# Exploring a nanobody interface with a Flavobacterium LprI family protein

The target, a lysozyme inhibitor LprI family protein from Flavobacterium (possibly one domain of it): MSAQTQAEMNKSAYEDFKKADAELNRYYKKIIDVLDVNEKQLMVKAQKDWLKFRDSHCNFEIEQYKGGSISPLIFSTCLTERTNARIEDFKTILQDMNK

The starting nanobody: QVQLQESGGGLVQAGGSLRLSCAASGREIYIYEMGWYRQAPGKERELVATIDSVGFTDYADSVRGRFTIARDNAKNTVYLQMNSLNPEDTAVYYCNAEAYDLDLGGREDYWGQGTQVTVSS

Computed backbone of the complex, before any changes:
């Protein structure tokens, strides 16, 4: 196999993030579909705040790489790591709801 | 619901420049990708440029090197700087946003009403 270019690695990392994000959204929908209206409002707010956190945290993480062609790779990797951690939170929530 | 508001279209002479803007608004949404598509009379809508939340861009071959897309995530706004315009760029330009509705738990594409760009020779 030939070595990947930076552009190819950046795109691959973004595709990995898209996969993790799709998985997160699937778990999120399972949760909100079984919540009552008050619980749903709390979960919507929690997830909205968490999405802001994911973006701002990963923007902080890439600050030291600004101007480099690797910056998109680091950003996508950070997003994926945060997203996988949130997926585990949602799995716990669903397990606690006997789902 | 996401609402998209385009601005910046108009009439310009060949060789000129225009800057399009599109602001997305809505409650309980998260926006992944934004971009611009265009449709000339009698033609199908075509991709012009997109930009995702990580800054990765994609351009149609016909505009590469002449158009630049940029995004302000804090304002949920995308811009298209169009330089070296020629008459073949004449079209209605549509803003697009791919967003997640946190209330419904669904990911959808949203479209603006379009803004006319006309390039005279």
């Amino acid at each position: 196999m030939s070595a990947q270019t930076q552009a190819e690695m950046n795109k691959s990392a973004y595709e990995d993030f898209k996969k993790a994000d799709a998985e997160l959204n699937r778990y999120y929908k399972k949760i909100i579909d079984v919540l009552d209206v008050n619980e749903k409002q709390l979960m919507v707010k929690a997830q909205k705040d968490w999405l802001k956190f994911r973006d701002s945290h990963c923007n902080f993480e890439i600050e030291q790489y600004k101007g480099g062609s690797i910056s998109p790779l680091i950003f996508s990797t950070c997003l994926t790591e945060r997203t996988n951690a949130r997926i585990e939170d949602f799995k716990t929530i669903l397990q606690d709801m006997n789902k | 619901q996401v609402q998209l508001q385009e601005s910046g279209g108009g009439l310009v002479q060949a060789g000129g420049s225009l800057r399009l803007s599109c602001a997305a608004s809505g409650r309980e949404i998260y926006i992944y990708e934004m971009g611009w598509y265009r449709q000339a009379p009698g033609k199908e809508r075509e991709l012009v440029a997109t930009i995702d939340s990580v800054g990765f861009t994609d351009y149609a071959d016909s505009v590469r090197g002449r158009f630049t897309i940029a995004r302000d995530n804090a304002k949920n706004t995308v811009y298209l700087q169009m330089n070296s315009l020629n008459p073949e760029d004449t079209a209605v330009y549509y803003c697009n946003a791919e967003a997640y509705d946190l209330d419904l738990g669904g990911r959808e594409d949203y479209w603006g009403q379009g803004t006319q760009v006309t390039v005279s020779s």

The site is helical. The binder's CDR1 loop meets target D21, N25, V44, K48, L51 and D55, CDR2 rests against target Y14 and F75, and CDR3 lies around target Y28. Numbering is sequential along each chain and follows no antibody scheme.

All structures and outcomes here are computed predictions, not laboratory measurements. Each variant carries binder substitutions and is compared with its parent, the best design so far.

## 1. E33->D + R107->F

Binder E33 has no steady partner, while R107 forms a salt bridge with target D21. The variant ranks far lower and cannot be placed reliably on the target. Losing the bridge may contribute, but the two substitutions are not separated.

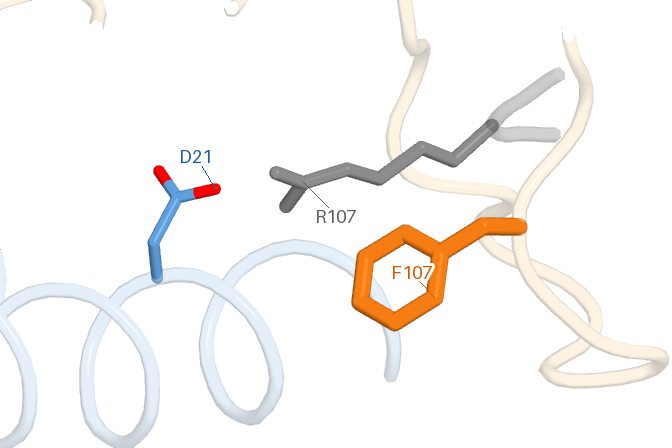
R107->F near target D21, overlaid on the parent's pose, with the old side chain gray, the new one orange and target residues blue. These views use one predicted model apiece and draw its polar contacts as dashes; the text goes by what most predictions agree on, which may be fewer bonds.

## 2. L102->K + G105->R

Binder L102 nestles among target Y28, Q47, K48 and L51, its backbone hydrogen-bonded to Y28. G105 grazes target Y28, K29 and I32. Predicted binding diminishes sharply, and no dependable pose emerges. Either long, charged side chain could be hard to accommodate so near the target's lysines.

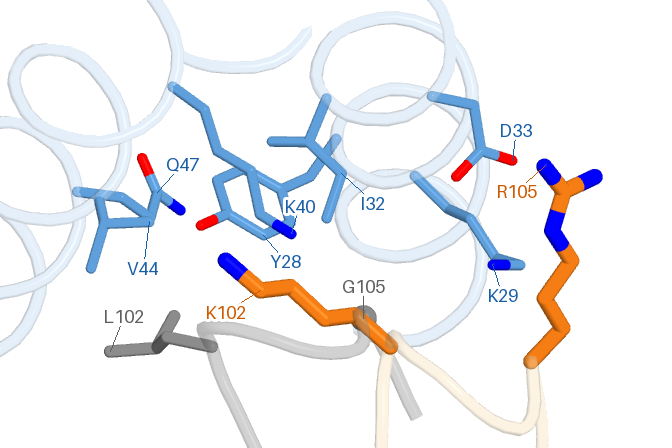
L102->K + G105->R on the parent's pose, near target Y28, K29, I32 and Q47.

## 3. E28->L + L104->F

Binder E28 touches target V44 and forms a salt bridge with K48, while the L104 backbone hydrogen-bonds to target K29. This pair ranks far lower, its placement uncertain. Leucine cannot keep the bridge, although the bulkier phenylalanine could also be responsible.

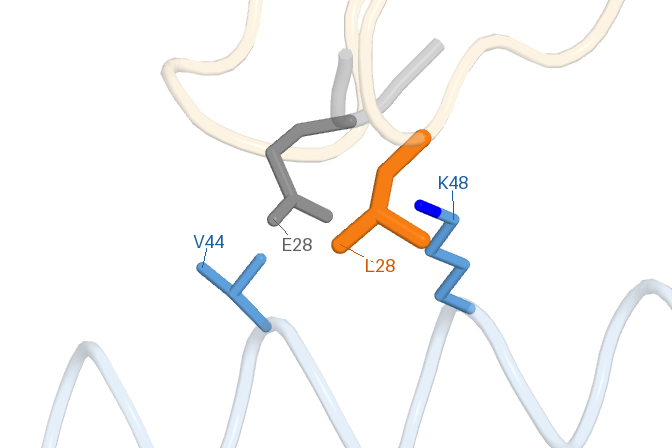
E28->L on the parent's pose, beside target V44 and K48.

## 4. D52->K

Binder D52 lies against target Y14. Lysine ranks higher, and this variant becomes the parent. K52 touches the same tyrosine, so its contacts do not explain the gain. One possibility is that a carboxylate is poorly suited to the space beside this ring.

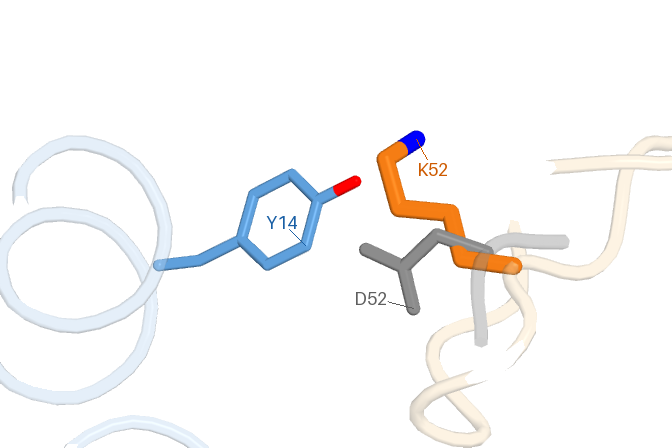
D52->K beside target Y14.

## 5. K52->F + G55->R

Binder K52 contacts target Y14, and G55 has no steady partner. The combination is predicted to diminish binding. The pose shifts: F52 meets target Y14, F17, F75 and L79, while R55 hydrogen-bonds to target N59 and touches I62. Binder V54 loses target Y14, F75 and L79, which may outweigh the additions.

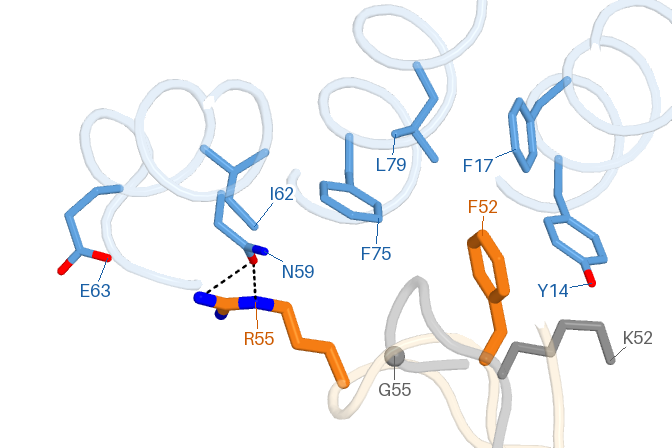
K52->F + G55->R with target Y14, F17, N59, I62, F75 and L79.

## 6. K52->F

Here only binder K52, the neighbor of target Y14, changes. The variant ranks lower. F52 contacts target F75 and L79 instead of Y14, and binder E28 loses target V44. In this setting, the ring may unsettle the binder's seating.

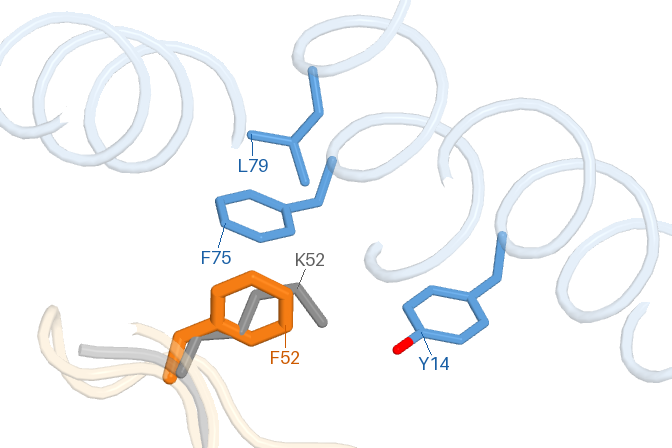
K52->F near target Y14, F75 and L79, with the parent overlaid on the new pose.

## 7. V54->S + L102->F

Binder V54 touches target Y14, F75 and L79, and L102 sits among target Y28, Q47, K48 and L51. The result ranks far below the parent. F102 keeps the old contacts and adds target V44, but S54 retains only F75. Lost hydrophobic packing is a plausible cause, as is crowding by F102.

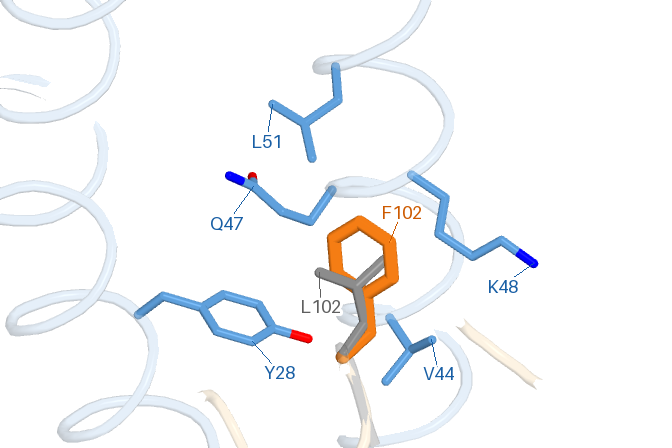
L102->F among target Y28, V44, Q47, K48 and L51.

## 8. G55->R + D103->E

Binder G55 makes no lasting contact, and D103 hydrogen-bonds through its backbone to target K40. The ranking is essentially unchanged. R55 reaches target I62 without evident benefit, and E103 keeps the backbone bond.

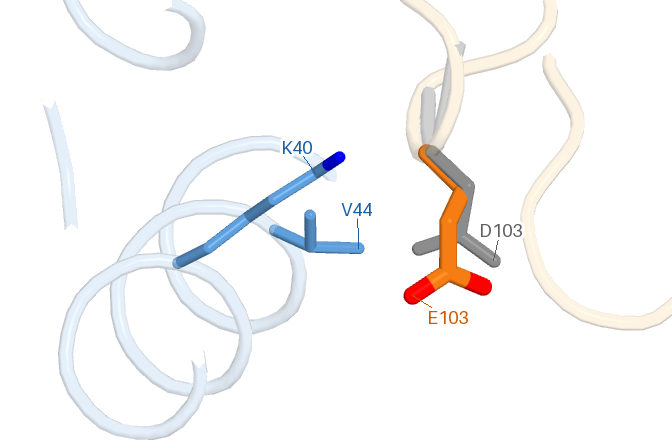
D103->E beside target K40 and V44.

## 9. D103->E

Binder D103, with its backbone bond to target K40, now changes alone. Predicted binding holds steady. E103 preserves the bond and adds contact with target V44, probably tolerated because a backbone bond needs no particular side chain. Binder R107 loses its bridge to target D21, suggesting that this pairing is dispensable here.

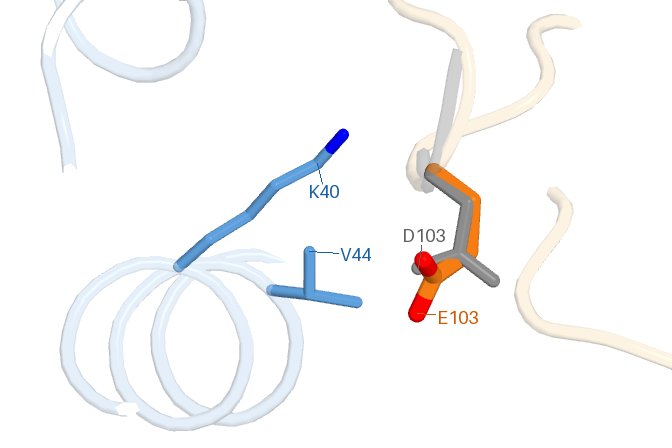
D103->E alone, with target K40 and V44.

## 10. S53->L

Binder S53 has no consistent target contact. With leucine, the variant ranks about level with the parent, which is retained. L53 reaches target F17, and binder Y30 gains a hydrogen bond to target R54. Losses may offset these gains, as binder V54 and R107 release target L79 and D21, respectively.

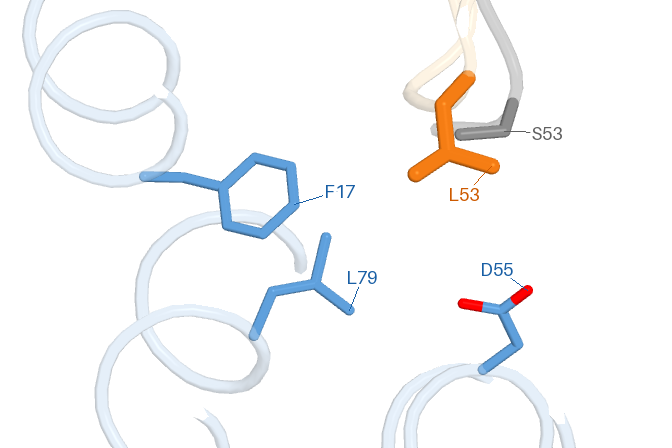
S53->L near target F17, D55 and L79.

## 11. G106->E

Binder G106 does not steadily engage the target. The substitution makes little difference to the ranking. Glutamate finds no partner either, so it probably faces solvent.

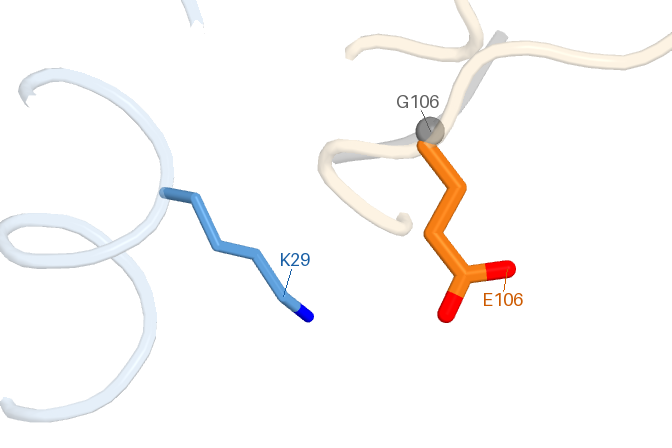
G106->E with target K29.

## 12. K52->T

Binder K52 rests against target Y14. Threonine ranks about the same, so lysine stays. T52 keeps the tyrosine contact without a positive charge, suggesting that the earlier gain comes more from removing aspartate than from adding lysine.

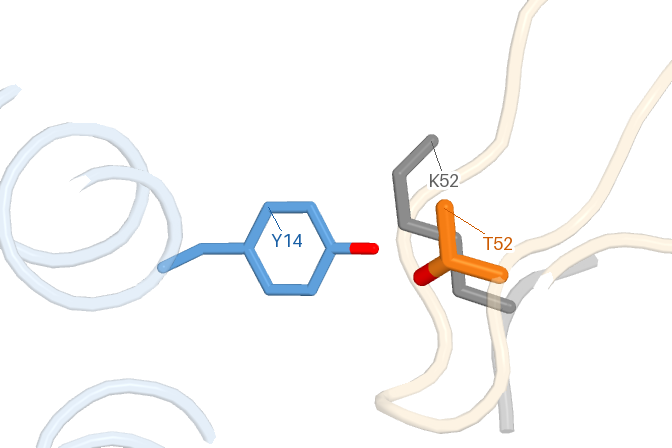
K52->T beside target Y14.

## 13. Y30->E

Binder Y30 lies against target L51 and D55 and hydrogen-bonds to the latter. The substitution is predicted to diminish binding greatly. E30 still touches L51 and forms a salt bridge with target R54, but sits close to target D21 and D55. Repulsion and the missing ring probably cost more than the bridge returns.

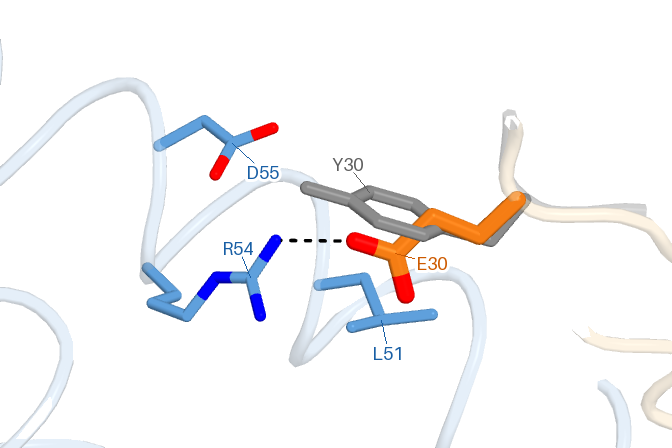
Y30->E among target L51, R54 and D55.

## 14. G105->D

Binder G105 only brushes target K29 and I32. Aspartate ranks far lower and leaves the complex without a trustworthy pose. Such light contacts do not explain the drop. The loop may need glycine's small size or backbone freedom, which would also fit variant 2.

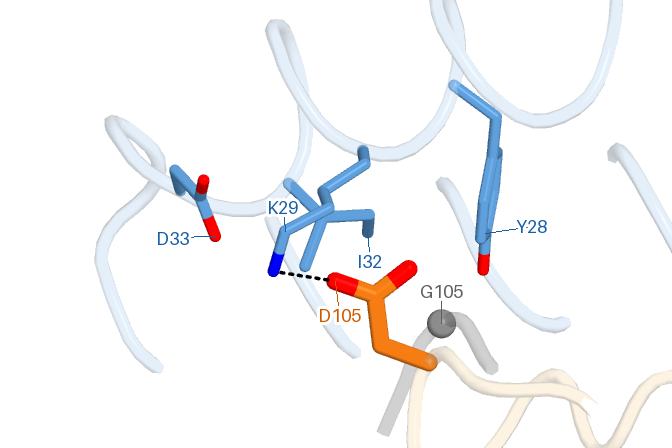
G105->D near target Y28, K29, I32 and D33.

## 15. K52->F + S53->L

Binder K52 touches target Y14, while S53 lacks a steady partner. Together the substitutions are predicted to boost binding, and this variant becomes the parent. F52 stays on Y14, and L53 contacts target Y14 and F17. Binder E33 and Y30 gain hydrogen bonds to target Y14 and R54, respectively, and binder Y32 reaches target K18.

Alone, F52 ranks lower and L53 is neutral, so the benefit depends on the pairing. Leucine may fill the space by F17 and keep phenylalanine from drifting toward target F75 and L79.

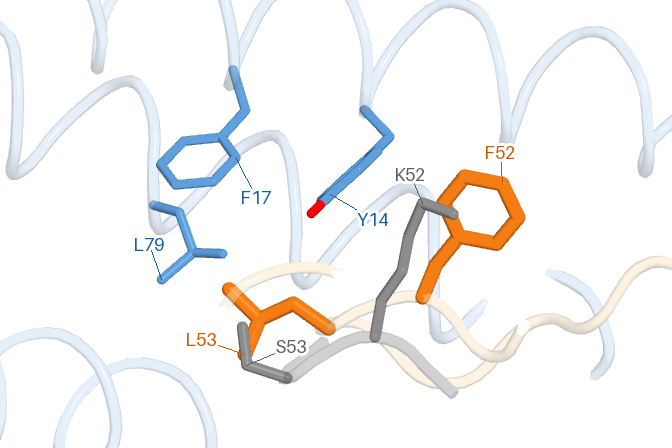
K52->F + S53->L with target Y14, F17 and L79.

## 16. E28->T + G55->R

Binder E28 contacts target V44 and pairs with K48, while G55 has no regular contact. The variant ranks far lower. T28 loses the salt bridge and only skims V44, while R55 hydrogen-bonds to target N59 and touches I62 and F75. The lost bridge is a reasonable suspect, since R55 is tolerated in variant 8, but that variant has a different parent.

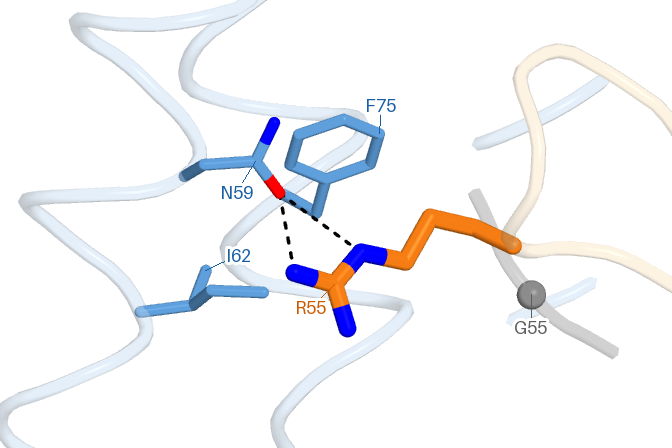
G55->R near target N59, I62 and F75.

## What this target wants from a binder

The best design is variant 15, which carries D52->F + S53->L relative to the start and ranks far higher than it, with a confidently predicted interface.

Its sequence: QVQLQESGGGLVQAGGSLRLSCAASGREIYIYEMGWYRQAPGKERELVATIFLVGFTDYADSVRGRFTIARDNAKNTVYLQMNSLNPEDTAVYYCNAEAYDLDLGGREDYWGQGTQVTVSS

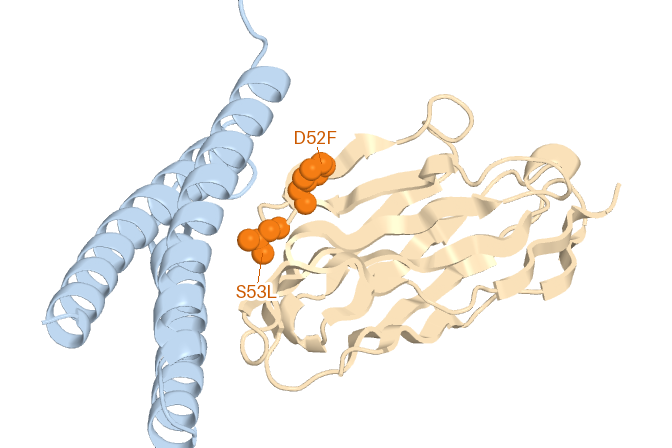
The final complex, with the target pale blue, the binder pale orange and side chains that differ from the start as orange spheres.

In CDR2, the predictions favor hydrophobic side chains around target Y14, F17 and F75: binder F52 together with L53, supported by V54 and F56. At position 52, both aspartate and phenylalanine without the neighboring leucine rank below lysine.

In CDR1, they favor tyrosine at binder position 30, against target L51 and D55, and probably an acid at 28, facing target K48, though E28 is never changed alone. Binder Y32 hydrogen-bonds to target D21 and N25, and binder E33 joins E98 of CDR3 in pairing with target K18.

In CDR3, they favor keeping G105 and, less certainly, the leucine at 102 between target Y28 and L51. The backbone of binder residues 102 to 104 bonds to target Y28, K40 and K29, while positions 103 and 106 tolerate glutamate.

The predictions argue against an acid at binder position 30 or 105 and, more tentatively, against a small polar residue at 54 or a charge at 102. Extra contacts alone are a poor guide, because several variants add them while giving up existing ones and rank lower.